# A minibinder against a Paenibacillus larvae ATLF-like domain

Our target is an ATLF-like domain-containing protein from Paenibacillus larvae: MVHRTETLLEQFISHIPRNILVGSVEKMNQDAAFIFTDNSLVFYDGNPDDLGFYNPAKKNLIIQINHEGHILKKDEVINTLFHEFGHTVDDLLFDNISLEKEFNEIYEEEKDNITIEEYIKEDSVEFFGGVFGYLYSPNLQQREQIQREAPKTCEFIKNLVENYPSL

We start from this 64-residue minibinder: KDFKSKDDDDDDDDDEDDEKFQELLKKLKKKYGPEELAEIYIKAFALGKNGNKKAAIEVLEKYV

Predicted structure:
Amino acid sequence: MVHRTETLLEQFISHIPRNILVGSVEKMNQDAAFIFTDNSLVFYDGNPDDLGFYNPAKKNLIIQINHEGHILKKDEVINTLFHEFGHTVDDLLFDNISLEKEFNEIYEEEKDNITIEEYIKEDSVEFFGGVFGYLYSPNLQQREQIQREAPKTCEFIKNLVENYPSL
Amino acid sequence: KDFKSKDDDDDDDDDEDDEKFQELLKKLKKKYGPEELAEIYIKAFALGKNGNKKAAIEVLEKYV
Repeated sequence: MVHRTETLLEQFISHIPRNILVGSVEKMNQDAAFIFTDNSLVFYDGNPDDLGFYNPAKKNLIIQINHEGHILKKDEVINTLFHEFGHTVDDLLFDNISLEKEFNEIYEEEKDNITIEEYIKEDSVEFFGGVFGYLYSPNLQQREQIQREAPKTCEFIKNLVENYPSL
Repeated sequence: KDFKSKDDDDDDDDDEDDEKFQELLKKLKKKYGPEELAEIYIKAFALGKNGNKKAAIEVLEKYV
């Protein structure tokens, strides 16, 4: 478990833009920002059916490594980590921009083009988190697919990231 | 045996661990730039499975 977690973290750290990584860590819970767990998410005030979540009240990110007696595959944990970090970025760096009119107009335009994952179509918040996650995914096929399916959303997110202040 | 004292020591250990963790972060902030510090911080908490502060401290100590 610990060795797999180190490998996952190295992929995460290497694919997230430096300014975003630093900015997010500085604003996250300084006591326990990232938690990888084999406990039910109920232990962390989350939904037991999810594979992870960002908690905006605590400003921390909880990712399951085991779910319902099943050890999760590396790709499943990575996908969840990147998705939930997308929510972290939305909340902490961009003040829930996923709820703003400009983003919602793009979401409504592009949500029906999505085939990579049904869940991210649920609302504009999930769309931001999910598209962010695929846009910076270590999986080239996922990065290419999300840019084909949601090009305006990807450009919107890229512009946010590129304009976020460097140290 | 004072079993109750050991349970209270667990609570005291948590406070001591929080203080130790913050002390180490202060030392690391003097040594590392913001990017390296963010990476160290992420590794410390992720390797401390279930938010285990003692394990996180052990990771931070490697970078002092």

Let's walk around the site. The binder's second helix lies across the target's hydrophobic L9, I13, L21, V22 and V25. Alongside runs the target's N29–A33 loop, leading into a strand, F34–T37, which meets the loop after that binder helix.

Every structure here is computed, and every change in binding is a model's estimate rather than a measurement. Substitutions are always in the binder, and each mutant is compared with the working design, the best so far.

## D18S, K49L and N50D

In the first helix, D18 sits near the target's like-charged D31. In the loop, K49 forms a salt bridge with target D38 and touches I65, while N50 hydrogen-bonds to target F36 and T37.

The predicted binding outlook is strongly positive, and we keep all three. L49 rests against target M1, F36 and I65, D50 adds hydrogen bonds to target N39 and Y44, and S18 removes a likely repulsion. Any of these could contribute.

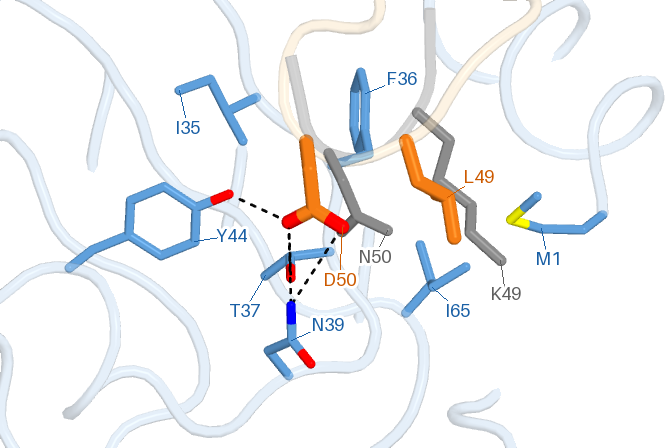
N50D and K49L near target F36, T37, N39, Y44 and I65, with old side chains gray, new ones orange and target residues blue. The close-ups each come from a single predicted structure, whose polar contacts are dashed; the text follows the consensus of the predictions, so the two can differ.

## K20R, F45Y and A55K

F45, in the second helix, lies against target A32 and F34. K20 and A55, in the flanking helices, make no lasting contact.

Against the working design, the prediction comes back worse. Y45 hydrogen-bonds to target D31's backbone, but binder Y41 loses its bond to target A33. Perhaps two tyrosines compete for one loop.

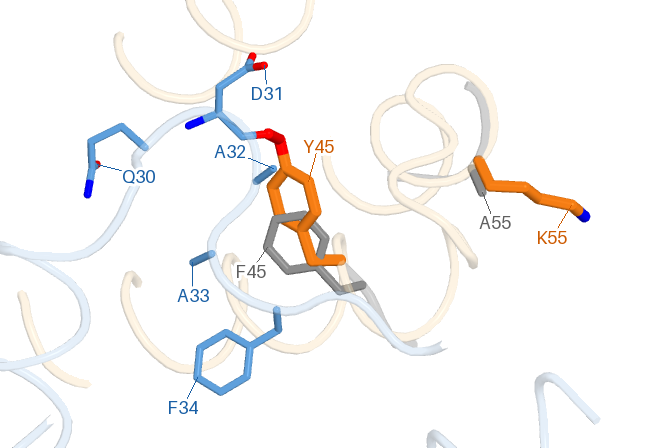
F45Y and A55K, with target Q30 through F34.

## A46G and A56I

A46, in the second helix, touches target E6, while A56, in the third, has no regular partner.

This mutant's modelled binding underperforms the working design. G46's backbone bonds to target T5, but binder Q22 and Y41 lose hydrogen bonds to the target loop. Either substitution might shift the fit.

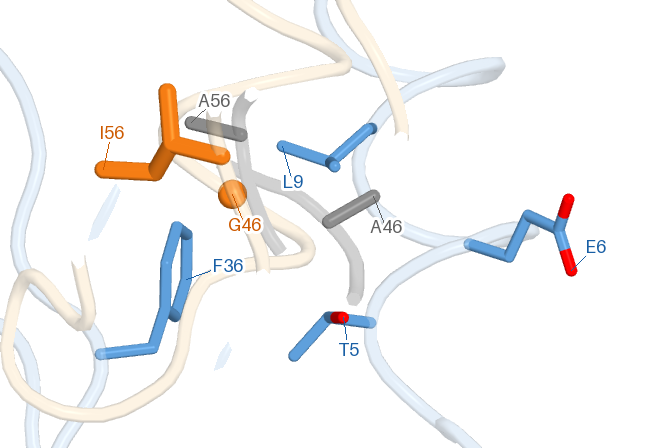
A46G and A56I, with target T5, E6, L9 and F36.

## S18A, Y41R and L49K

Y41, in the second helix, lies on target V25 and hydrogen-bonds to the backbone of N29, Q30 and A33. S18 grazes target D31, and L49 covers target M1, F36 and I65.

With these substitutions, predicted binding appears greatly diminished. R41 keeps V25 but bonds only to Q30, A18 makes no lasting contact, and K49 trades hydrophobic packing for a salt bridge with target D38. That probably repays little of the loss.

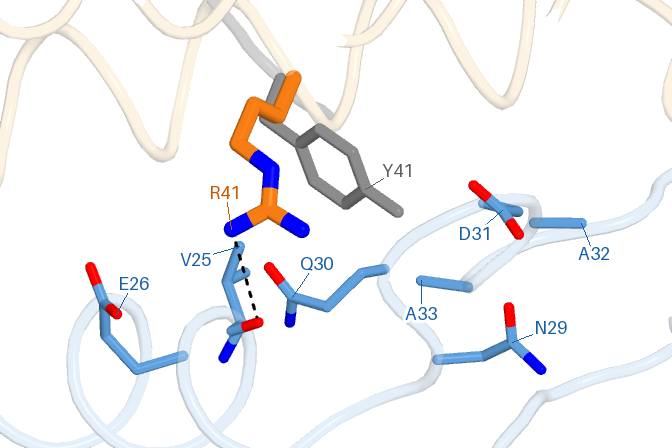
Y41R beside target V25 and N29 through A33.

## A46E and D50M

A46 touches target E6, and D50 hydrogen-bonds to target F36, T37, N39 and Y44.

My expectation from the model is that this pair greatly weakens binding. No reliable complex emerges, so I can only infer that glutamate crowds an acidic neighbor, or that methionine forfeits aspartate's hydrogen bonds.

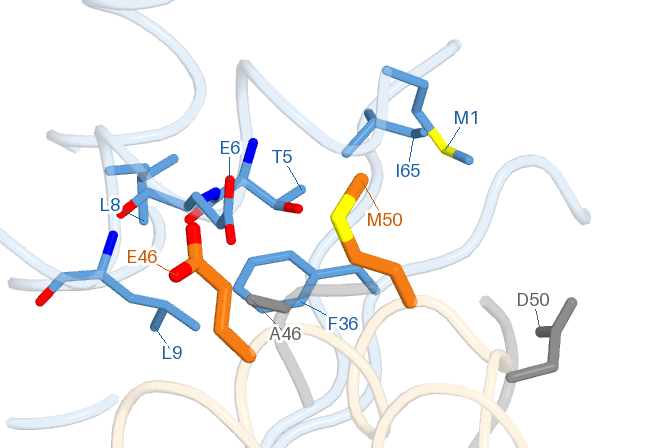
D50M and A46E laid onto the working design's pose, with target T5, E6, L9 and F36.

## Q22N, Y41K and K53N

All three original residues hydrogen-bond to the target loop's backbone: first-helix Q22 at Q30, Y41 at N29, Q30 and A33, and third-helix K53 at D31.

The computed outlook is strongly negative. The binder's placement becomes uncertain, possibly because so much of its hold on that loop changes at once.

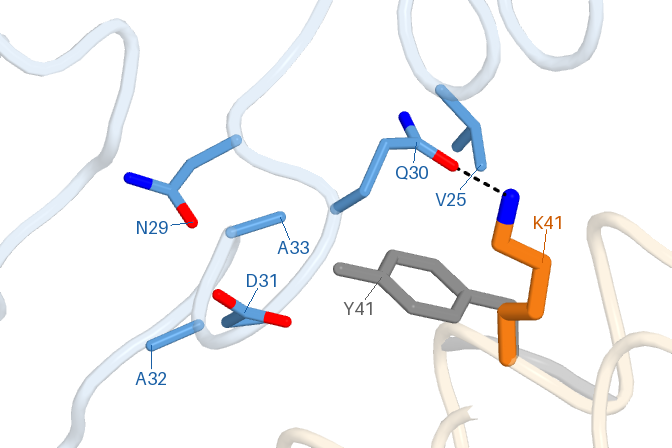
Y41K near target V25, N29, Q30 and A33.

## P34A and A46P

P34, at the start of the second helix, brushes target V22, E26 and L167. A46 meets target E6.

Next to the working design, this mutant is predicted to be far worse, and it cannot be placed reliably. Proline lacks a backbone amide hydrogen, so at position 46 it may disrupt the helix.

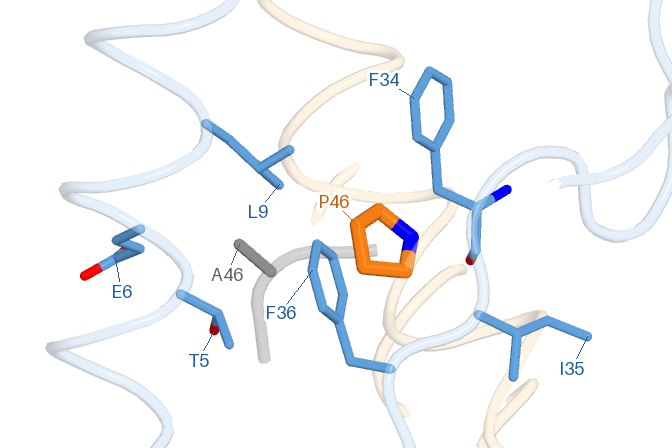
A46P overlaid on the working design's pose, near target E6, L9 and F36.

## Y41F and L49D

Y41 bonds to the target loop, and L49 sits on target M1, F36 and I65.

The mutant's predicted binding falls far short of the working design's, with no trustworthy arrangement to inspect. Phenylalanine lacks tyrosine's hydroxyl, and aspartate brings charge to a hydrophobic patch. Either could be costly.

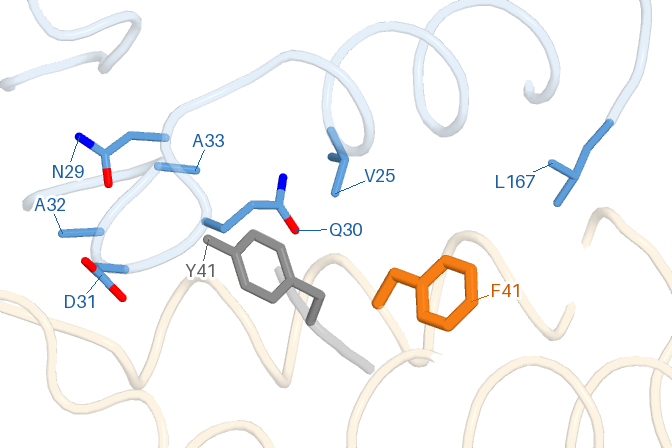
Y41F beside target V25, N29, Q30 and A33.

## Q22R and F45G

Q22 bonds to target Q30's backbone, and F45 covers target A32 and F34.

With this pair, modelled binding appears sharply reduced. R22 gains a salt bridge with target D31, but G45 scarcely reaches F34. Losing the ring, and some helix stability, plausibly outweighs that gain.

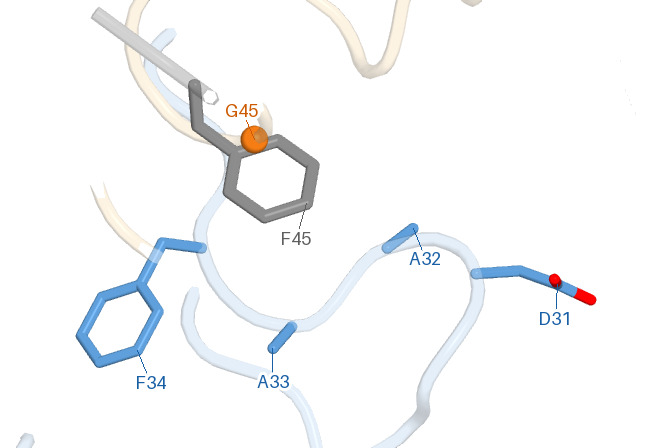
F45G opposite target D31 through F34.

## L47V and L49A

L47, late in the second helix, skims target V2 and E6. L49 lies on target M1, F36 and I65.

I expect, from the prediction, much weaker binding. V47 settles against V2, but A49 loses I65 and hardly reaches M1 or F36, while binder D50 loses its bond to target N39. Alanine is probably too short here.

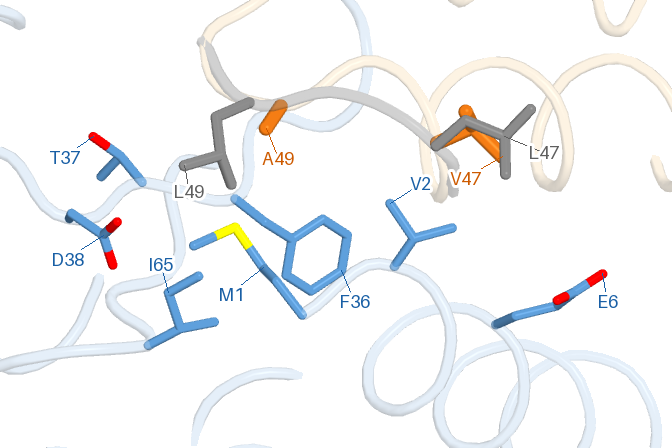
L49A and L47V with target M1, V2, F36 and I65.

## Y41R and L49K

Again we replace Y41 at the target loop and L49 on the F36 patch, now leaving S18 alone.

The predicted outlook is strongly negative. R41 bonds only to target Q30, while K49 pairs with target D38 and touches I65 but leaves F36. So this pair does harm without S18A, though we cannot divide the blame.

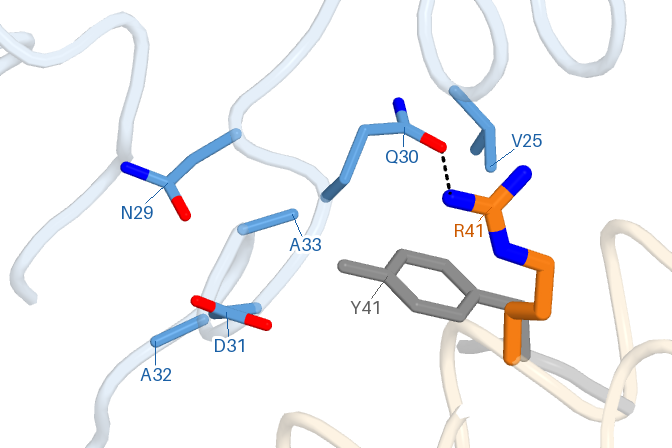
Y41R near target V25, Q30 and A33.

## Q22N, P34L and D50T

Q22 bonds to target Q30, P34 grazes target V22, E26 and L167, and D50 holds target F36, T37, N39 and Y44.

Compared with the working design, the computed result is far worse, and the binding geometry is unresolved. Threonine may be unable to reproduce aspartate's hydrogen bonds, but no contacts confirm that.

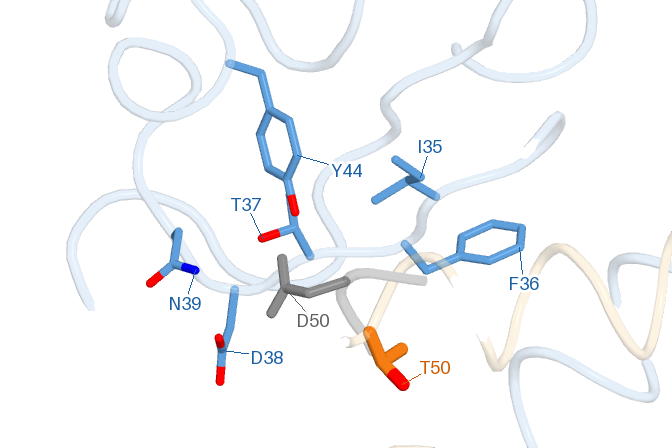
D50T placed on the working design's pose, near target T37, N39 and Y44.

## Y41K and F45Y

Y41 holds the target backbone at N29, Q30 and A33. One helical turn along, F45 touches target A32 and F34.

This mutant's predicted binding outperforms the working design, and we carry both forward. K41 keeps target V25 and a hydrogen bond to Q30. Y45 now bonds to Q30's backbone and spreads along target Q30 through F34. Each substitution appeared earlier in a losing mutant, so I suspect they cooperate, with flexible lysine leaving room for the new tyrosine.

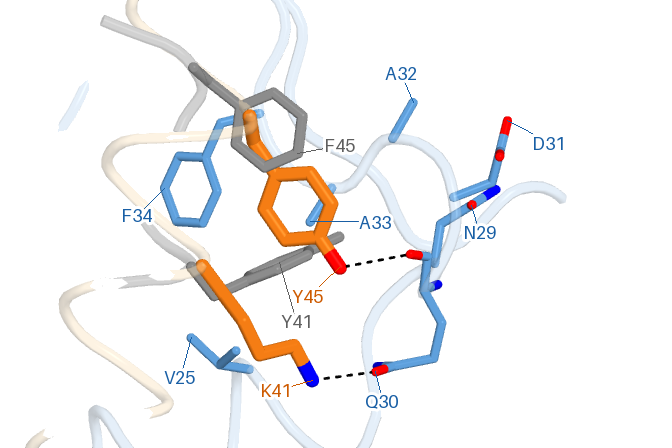
F45Y and Y41K with target V25 and N29 through F34.

## Q22F and A46G

Q22 bonds to target Q30's backbone, and A46 now rests on target L9 and F36.

With both changed, modelled binding appears enhanced, and this becomes the working design. F22 lies against target Q30 and D31, and G46's backbone bonds to target T5. Glycine made that bond in a losing mutant too, so the gain may come from F22 or the altered surroundings.

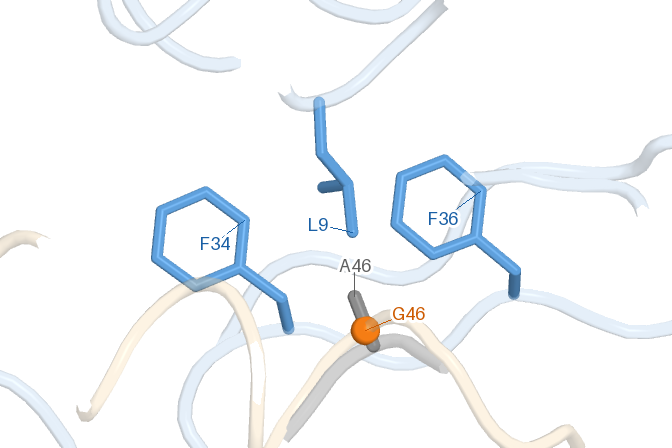
A46G near target L9, F34 and F36.

## P34W and K41H

P34 touches target L167, while K41 contacts target V25 and Q30.

My reading of the prediction is that these greatly weaken binding. Without a dependable structure, the reason stays open: tryptophan may crowd the helix's start, or histidine may lack lysine's reach.

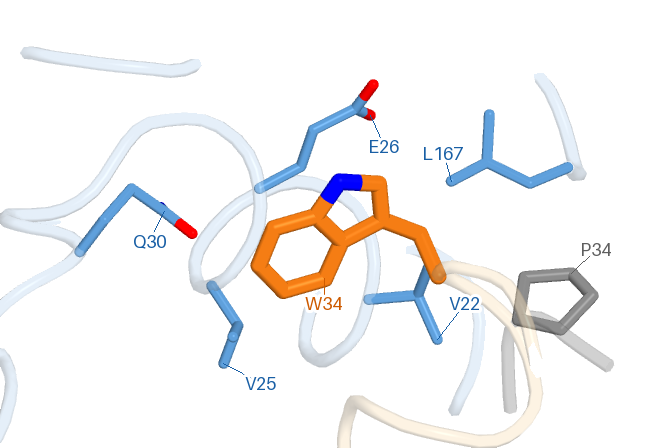
P34W among target V22, E26 and L167.

## K43W and L49S

K43, in the second helix, touches target I13, and L49 covers target F36 and I65.

The predicted binding outlook is negative. W43 spreads over target E6, L9, E10 and I13, and S49 bonds to F36's backbone. However, position 49 loses I65, and binder G46 loses its bond to T5. The new contacts apparently cannot compensate.

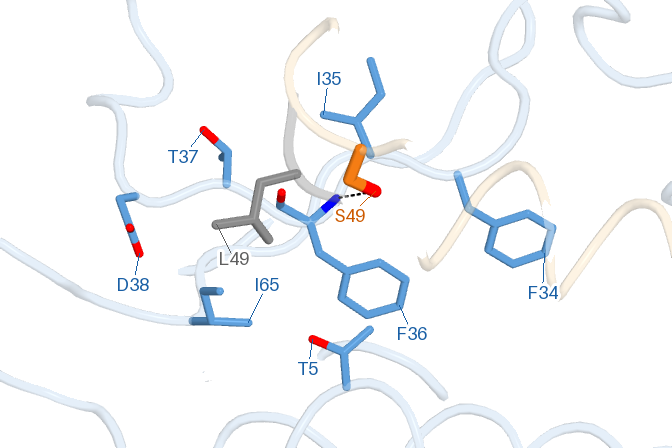
L49S beside target I35, F36 and I65.

## The final design

The best design overall carries D18S, Q22F, Y41K, F45Y, A46G, K49L and N50D, and is predicted to bind far better than the start.

Here is its sequence: KDFKSKDDDDDDDDDEDSEKFFELLKKLKKKYGPEELAEIKIKAYGLGLDGNKKAAIEVLEKYV

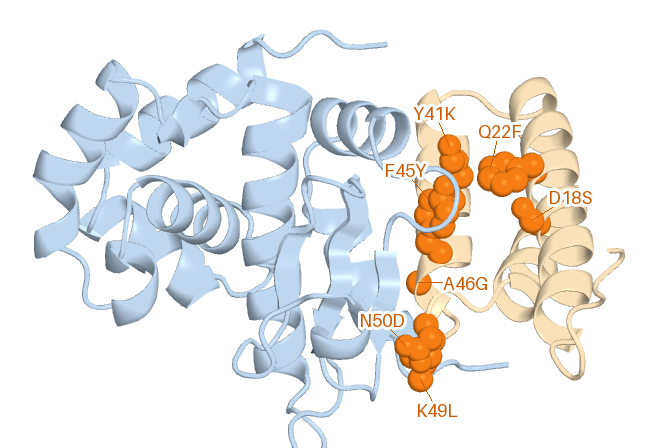
The final complex, with the target pale blue, the binder pale orange and side chains that differ from the start as orange spheres.

## What this target wants

The predictions favor a helix laid across the target's hydrophobic face. Binder A38 and I42 supply packing there, and E39 pairs with target R18, though none was varied.

At the target's Q30 loop, they favor binder tyrosine at 45 together with lysine at 41. On that background, phenylalanine at 22 does well alongside glycine at 46. At the target strand, they favor leucine at 49 to cover F36 and I65, and aspartate at 50 to hydrogen-bond with T37, N39 and Y44.

They argue against short or charged residues at 49, removing the ring at 45, glutamate or proline at 46, and replacing binder P34 or D50. Because substitutions always came in groups, each of these preferences remains an inference.